User: Which surface of this DUF4431 domain-containing protein does the nanobody cover?

Target: MKNLLILLLTYSLMSLSFSVHGMTPKYPYEPVTTPCHNEVTLVGEAIIGTANDKPMVRLQADLSIVETSEISECPSIPNIKVVYLKFMTEELLPSFNELLGSNISVIGSVQSGDAIDVKLVTFTATAISIIE

Starting nanobody: QVQLVETGGGLVQPGGSLKLSCAASGSTDNIYAMGWYRQAPGKQRELVATMLDSGYTYSEDSVKGRFTISRDNAKNTVYLQMNSLKPEDTAVYYCNAVGLGRLLEDYWGQGTQVTVSS

Backbone model:
């Protein structure tokens, strides 16, 4: 009788977890932690800077850069909430412009020397796509 | 909209100290970064130090160990403690804030003069 009661309690907890799962956001994004030169995917809103008209992403989940002994000019920077974009190919800029105001997925990396600026971090994009 | 008010500039001898303050007011909920830039006569404005909302700080190499950026979260105020001042630190110092709402916006103070002369 104890084992059956314990089994029913655990089954009820699993059922509650399953119900809560259906209520989570459609795109639950985890923070990204990466060294420079490592390819990652960032998710956020495509925006343009009002003062400089530079392409940017307002990140939905924070980016943190971690330094390694092998990479110079790549300091540890926690909880970055916006990145500037450079585009690896010229076709990416028109693609980005068509997606302004949308949530996008951006594949790329932070290069050494791009982690420090007045806007703080530049992300070099190799691919961009819309997230519906 | 964010308004920035700088105080603490002035004339000081080499080796002296100053503390600059920058108070932010208005729509401050979305401030992502605050920091200090400087512009010497005939030069471009350059970053001196910045602090992210996370508390991460960056200072340019020429001021590391001499200048310290800090913040009072309750007052939306950043400080620049400037020690061991040199004549080459002479410039107009500008506060900058980066707002991260629907758009990224830069806000600037009017600047405060720092003069280091013997």
């Amino acid at each position: 009788m104890k084992n059956l009661l314990i089994l029913l309690l655990t089954y009820s907890l699993m059922s509650l977890s399953f119900s809560v799962h259906g209520m989570t956001p459609k795109y639950p994004y985890e923070p990204v932690t990466t060294p420079c030169h490592n390819e990652v995917t960032l998710v956020g809103e495509a925006i343009i800077g009002t003062a400089n008209d530079k392409p940017m992403v307002r990140l939905q989940a924070d980016l943190s850069i971690v330094e390694t002994s092998e990479i110079s000019e790549c300091p540890s920077i926690p909880n970055i909430k916006v990145v500037y974009l450079k585009f690896m190919t010229e076709e990416l800029l028109p693609s980005f412009n068509e997606l302004l105001g949308s949530n996008i997925s951006v594949i790329g990396s932070v290069q050494s020397g791009d982690a420090i600026d007045v806007k703080l971090v530049t992300f070099t994009a190799t691919a961009i796509s819309i997230i519906e | 909209q964010v308004q920035l008010v700088e105080t603490g500039g002035g004339l000081v001898q080499p080796g002296g100290s100053l503390k600059l303050s920058c108070a932010a007011s208005g729509s401050t909920d979305n401030i992502y970064a605050m920091g200090w830039y400087r512009q010497a006569p005939g030069k471009q404005r350059e970053l001196v130090a910045t602090m992210l909302d996370s508390g991460y700080t960056y200072s340019e190499d020429s001021v590391k160990g001499r200048f310290t950026i800090s913040r009072d979260n309750a007052k939306n105020t950043v400080y620049l403690q400037m020690n061991s001042l040199k004549p080459e630190d002479t410039a107009v110092y500008y506060c900058n804030a980066v707002g991260l709402g629907r758009l990224l916006e830069d806000y600037w103070g009017q600047g405060t003069q720092v003069t280091v002369s013997s």

Model: It covers strand residues M56, R58 and V82 and the loops around T50, I77 to K81 and I116 to L120, a mix of hydrophobic and charged side chains. Numbering is sequential along each chain. All structures and binding changes here are computed, not observed.

User: What does the first step, L103T in CDR3, do?

Model: L103 rests on target T50. Predicted binding is about the same with threonine, which keeps that contact, so the start remains the working design.

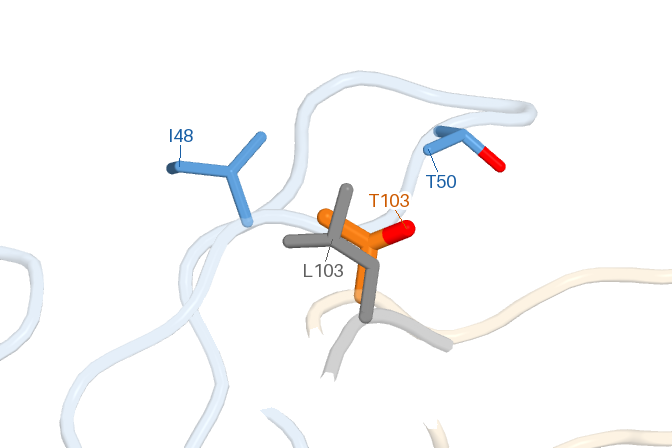
L103T near target I48 and T50, with the old side chain gray, the new one orange and target residues blue. Throughout, dashed lines are the polar contacts of just the one model drawn; the text goes by what most predictions agree on, which may be fewer bonds.

User: And L104Y next door?

Model: L104 packs against target M56 and V82 and makes a backbone hydrogen bond with target T50. The variant is predicted to bind better and becomes the working design. Tyrosine keeps those contacts, reaches target G49 and adds backbone bonding to T50, probably because its ring fits the patch more fully.

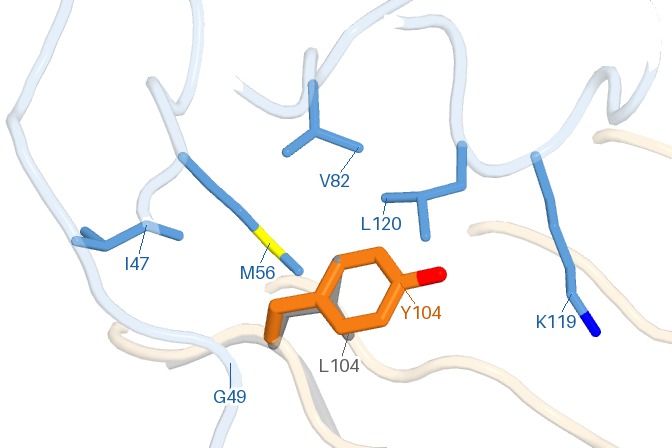
L104Y among target I47, G49, M56 and V82.

User: What about E105R?

Model: This CDR3 glutamate lies against target T50. With arginine, the model makes binding far less likely. R105 only grazes T50, and binder Y104 loses a backbone bond there. Reversing the charge may be unwelcome on a surface bearing lysine and arginine.

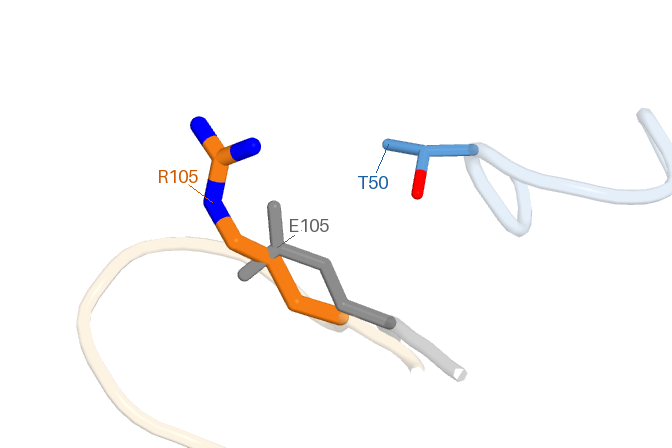
E105R beside target T50.

User: How does S54N fare in CDR2?

Model: S54 sits against target N79. Predicted binding is much worse, and the model cannot place the nanobody reliably. There may be room only for a small side chain.

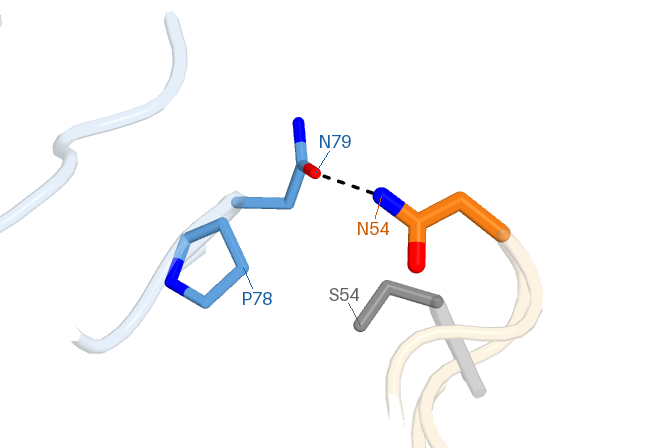
S54N near target P78 and N79.

User: What about L52S together with D106E?

Model: L52 in CDR2 packs on target V118 and K119, while D106 in CDR3 brushes target A51 and K119. The pair is more likely to bind, by the model, and joins the working design. S52 still meets V118, and E106 grazes target Y84. Binder Y32 gains packing and a hydrogen bond to V118's backbone, and binder T50 bonds to target D117. A smaller residue 52 may let this loop settle closer, but neither replacement is tested alone.

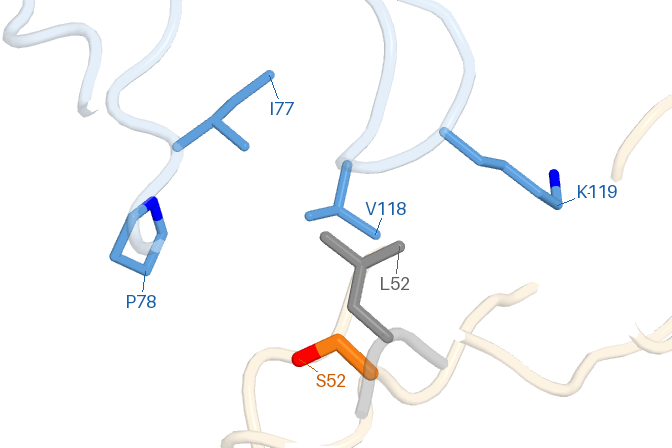
L52S near target I77, P78, V118 and K119.

User: And going back with Y104L?

Model: Y104 now contacts target I47, G49, M56 and V82, with hydrogen bonds to T50 and Y84. The reversal is predicted to bind worse, so tyrosine stays. Leucine keeps I47, M56 and V82 but loses G49 and the bonds, suggesting that hydrophobicity is only part of the fit.

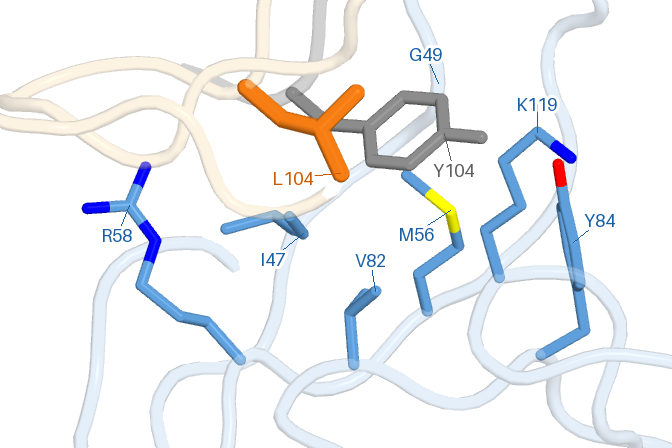
Y104L among target I47, G49, M56, V82 and Y84.

User: What about a polar residue there, Y104Q?

Model: Replacing the same ring and its contacts with glutamine makes binding less likely, by the model. Q104 just brushes target T50, and binder Y32 loses its bonds to the target backbone. Glutamine probably offers too little nonpolar surface for M56 and V82.

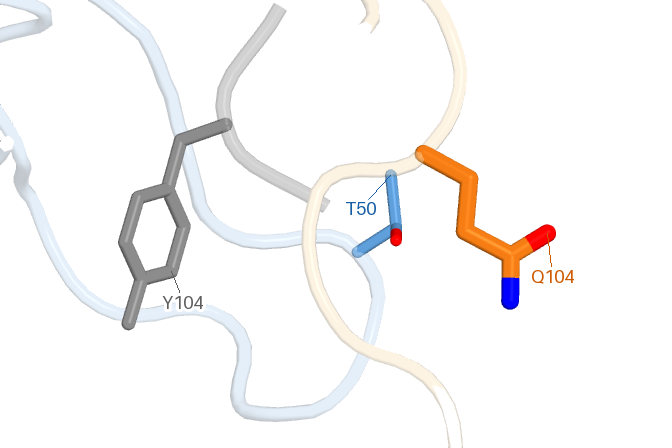
Y104Q near target T50, with the old binder laid onto the new pose.

User: What does T50D do in the binder's CDR2?

Model: That threonine packs against target D117 and hydrogen-bonds to it. Predicted binding is better with aspartate, which enters the working design. D50 forms a salt bridge with target K119, and binder N96 takes over from Y37 in hydrogen-bonding to that lysine. The attraction apparently outweighs having D117's like charge nearby.

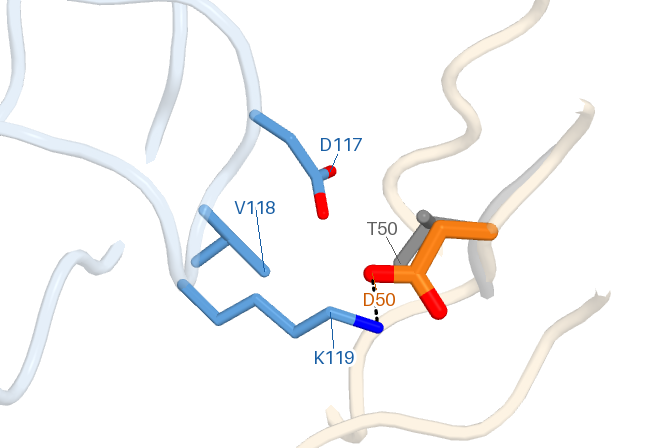
T50D beside target D117, V118 and K119.

User: And L103T on this background?

Model: L103 now only skims target R58. The model sees essentially no change in binding, and leucine stays. Threonine skims R58 too, so this side chain seems peripheral.

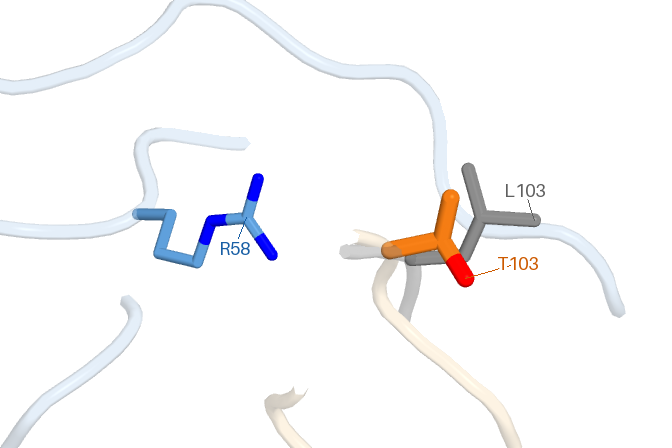
L103T near target R58.

User: What about D50H with Y58H?

Model: D50 bridges to target K119, and Y58, also in CDR2, packs on target I116 and D117. Together the replacements are predicted to bind far worse. H50 bonds to D117 and H58 to I116's backbone, but the I116 packing and N96's bond to K119 disappear. Losing D50's salt bridge may matter, although binder E106 forms one instead, and the two effects cannot be separated.

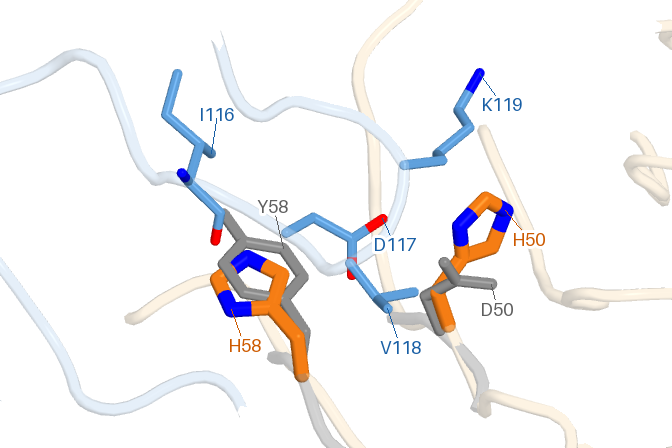
D50H and Y58H beside target I116, D117, V118 and K119.

User: How about L100K?

Model: L100 in CDR3 lies on target K81 and V82. The lysine variant is much less likely to bind, by the model, and has no dependable pose. It plausibly trades hydrophobic packing for repulsion from K81.

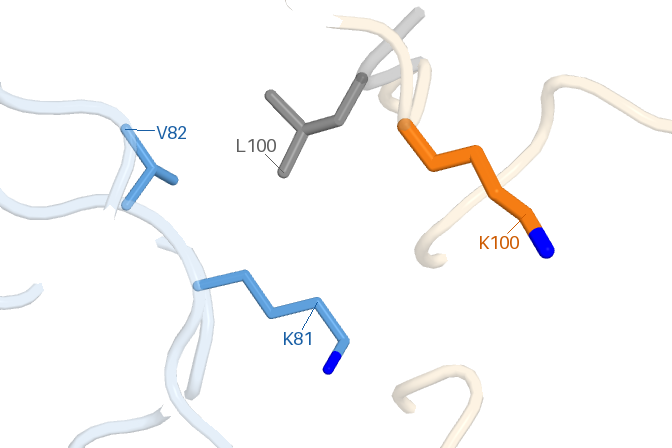
L100K near target K81 and V82, laid onto the earlier design's pose.

User: And V98E in the same loop?

Model: V98 makes only light contact with target K119. Predicted binding is far worse, with no trustworthy placement. That contact does not explain the drop; glutamate might disturb the loop or be too buried to pair with the lysine.

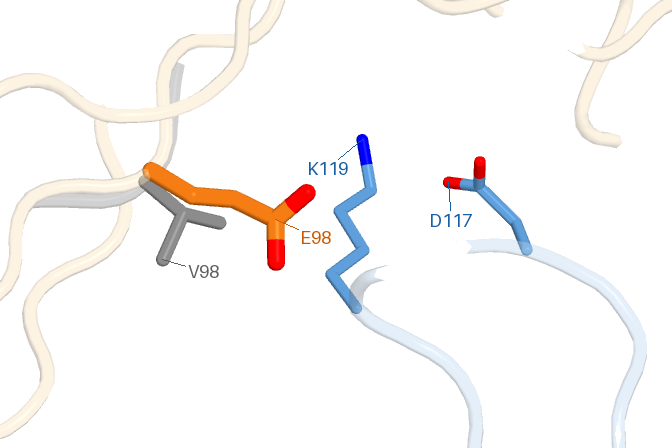
V98E near target D117 and K119, laid onto the earlier design's pose.

User: What happens with S52K?

Model: S52 rests against target V118. The model predicts much worse binding and settles on no reliable complex. Leucine is accommodated here in earlier designs, so lysine's extra length or its charge near target K119 may be the problem.

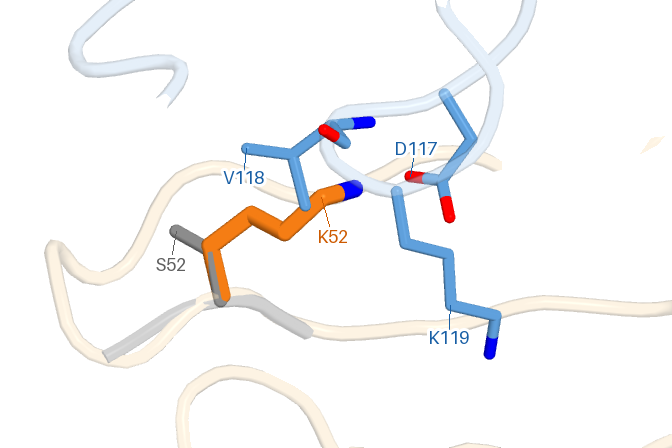
S52K near target D117, V118 and K119, laid onto the earlier design's pose.

User: What about Y32L with A33P in CDR1?

Model: Y32 packs on target K81, V82, V118 and K119 and hydrogen-bonds to the backbones of K81 and V118, while A33 grazes V118 and K119. This variant is far less likely to bind, by the model, and its pose is uncertain. Leucine cannot make those side-chain bonds, and proline may distort the backbone, so either could be responsible.

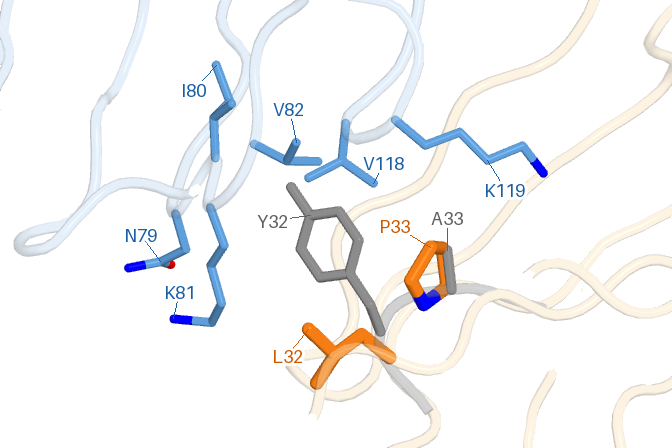
Y32L and A33P near target K81, V82, V118 and K119, laid onto the earlier design's pose.

User: And Y104W?

Model: Y104 currently packs on target M56 and V82, with a backbone bond to T50. Tryptophan is predicted to bind worse. It keeps those contacts, but binder D50's packing on target K119 and N96's bond to it are lost. The bulkier ring may shift the nanobody.

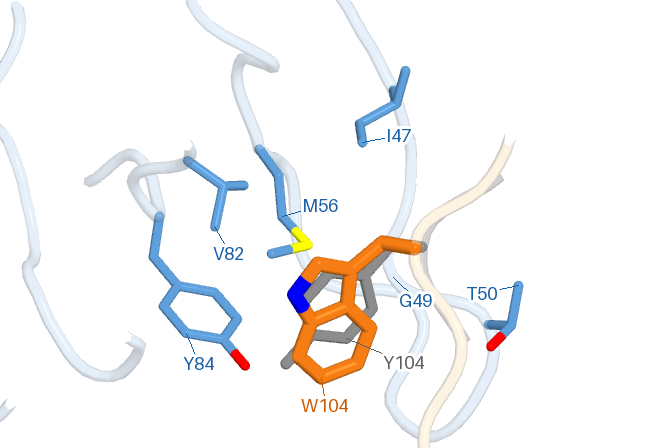
Y104W among target T50, M56, V82 and Y84.

User: What does Y32E do?

Model: It replaces the ring spanning target K81, V82, V118 and K119. Predicted binding becomes far worse, and no convincing pose emerges. As with the leucine and proline pair, losing tyrosine's packing and backbone bonds is a likely cause, and a negative charge near the lysines does not compensate.

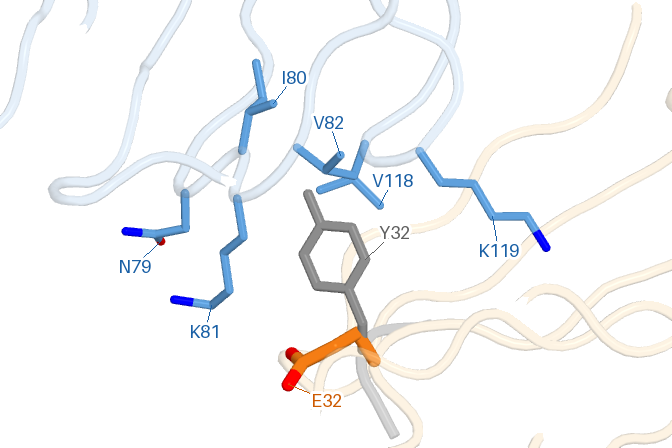
Y32E near target K81, V82, V118 and K119, laid onto the earlier design's pose.

User: Which design comes out best, and what does this target want?

Model: The best carries T50D, L52S, L104Y and D106E. It is predicted to bind far better than the start, with a confidently modelled interface.

Final nanobody: QVQLVETGGGLVQPGGSLKLSCAASGSTDNIYAMGWYRQAPGKQRELVADMSDSGYTYSEDSVKGRFTISRDNAKNTVYLQMNSLKPEDTAVYYCNAVGLGRLYEEYWGQGTQVTVSS

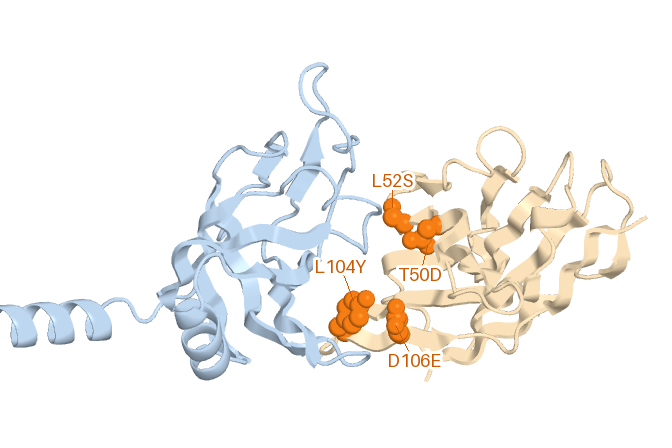
The final complex, with the target pale blue, the binder pale orange and side chains that differ from the start as orange spheres.

The predictions favor tyrosine at binder position 32, bonding to the backbones of target K81 and V118, and tyrosine over leucine, glutamine or tryptophan at 104, covering target M56 and V82. They favor aspartate at 50 to pair with target K119, leucine at 100 against target K81 and V82, and small serines at 52 and 54, though S52 is only tested for gain alongside E106. Binder Y56 and Y58 add packing on target I77, P78 and I116, while 103 accepts leucine or threonine. They disfavor positive charge at 52, 100 and 105, glutamate at 32 or 98, asparagine at 54, and paired histidines at 50 and 58.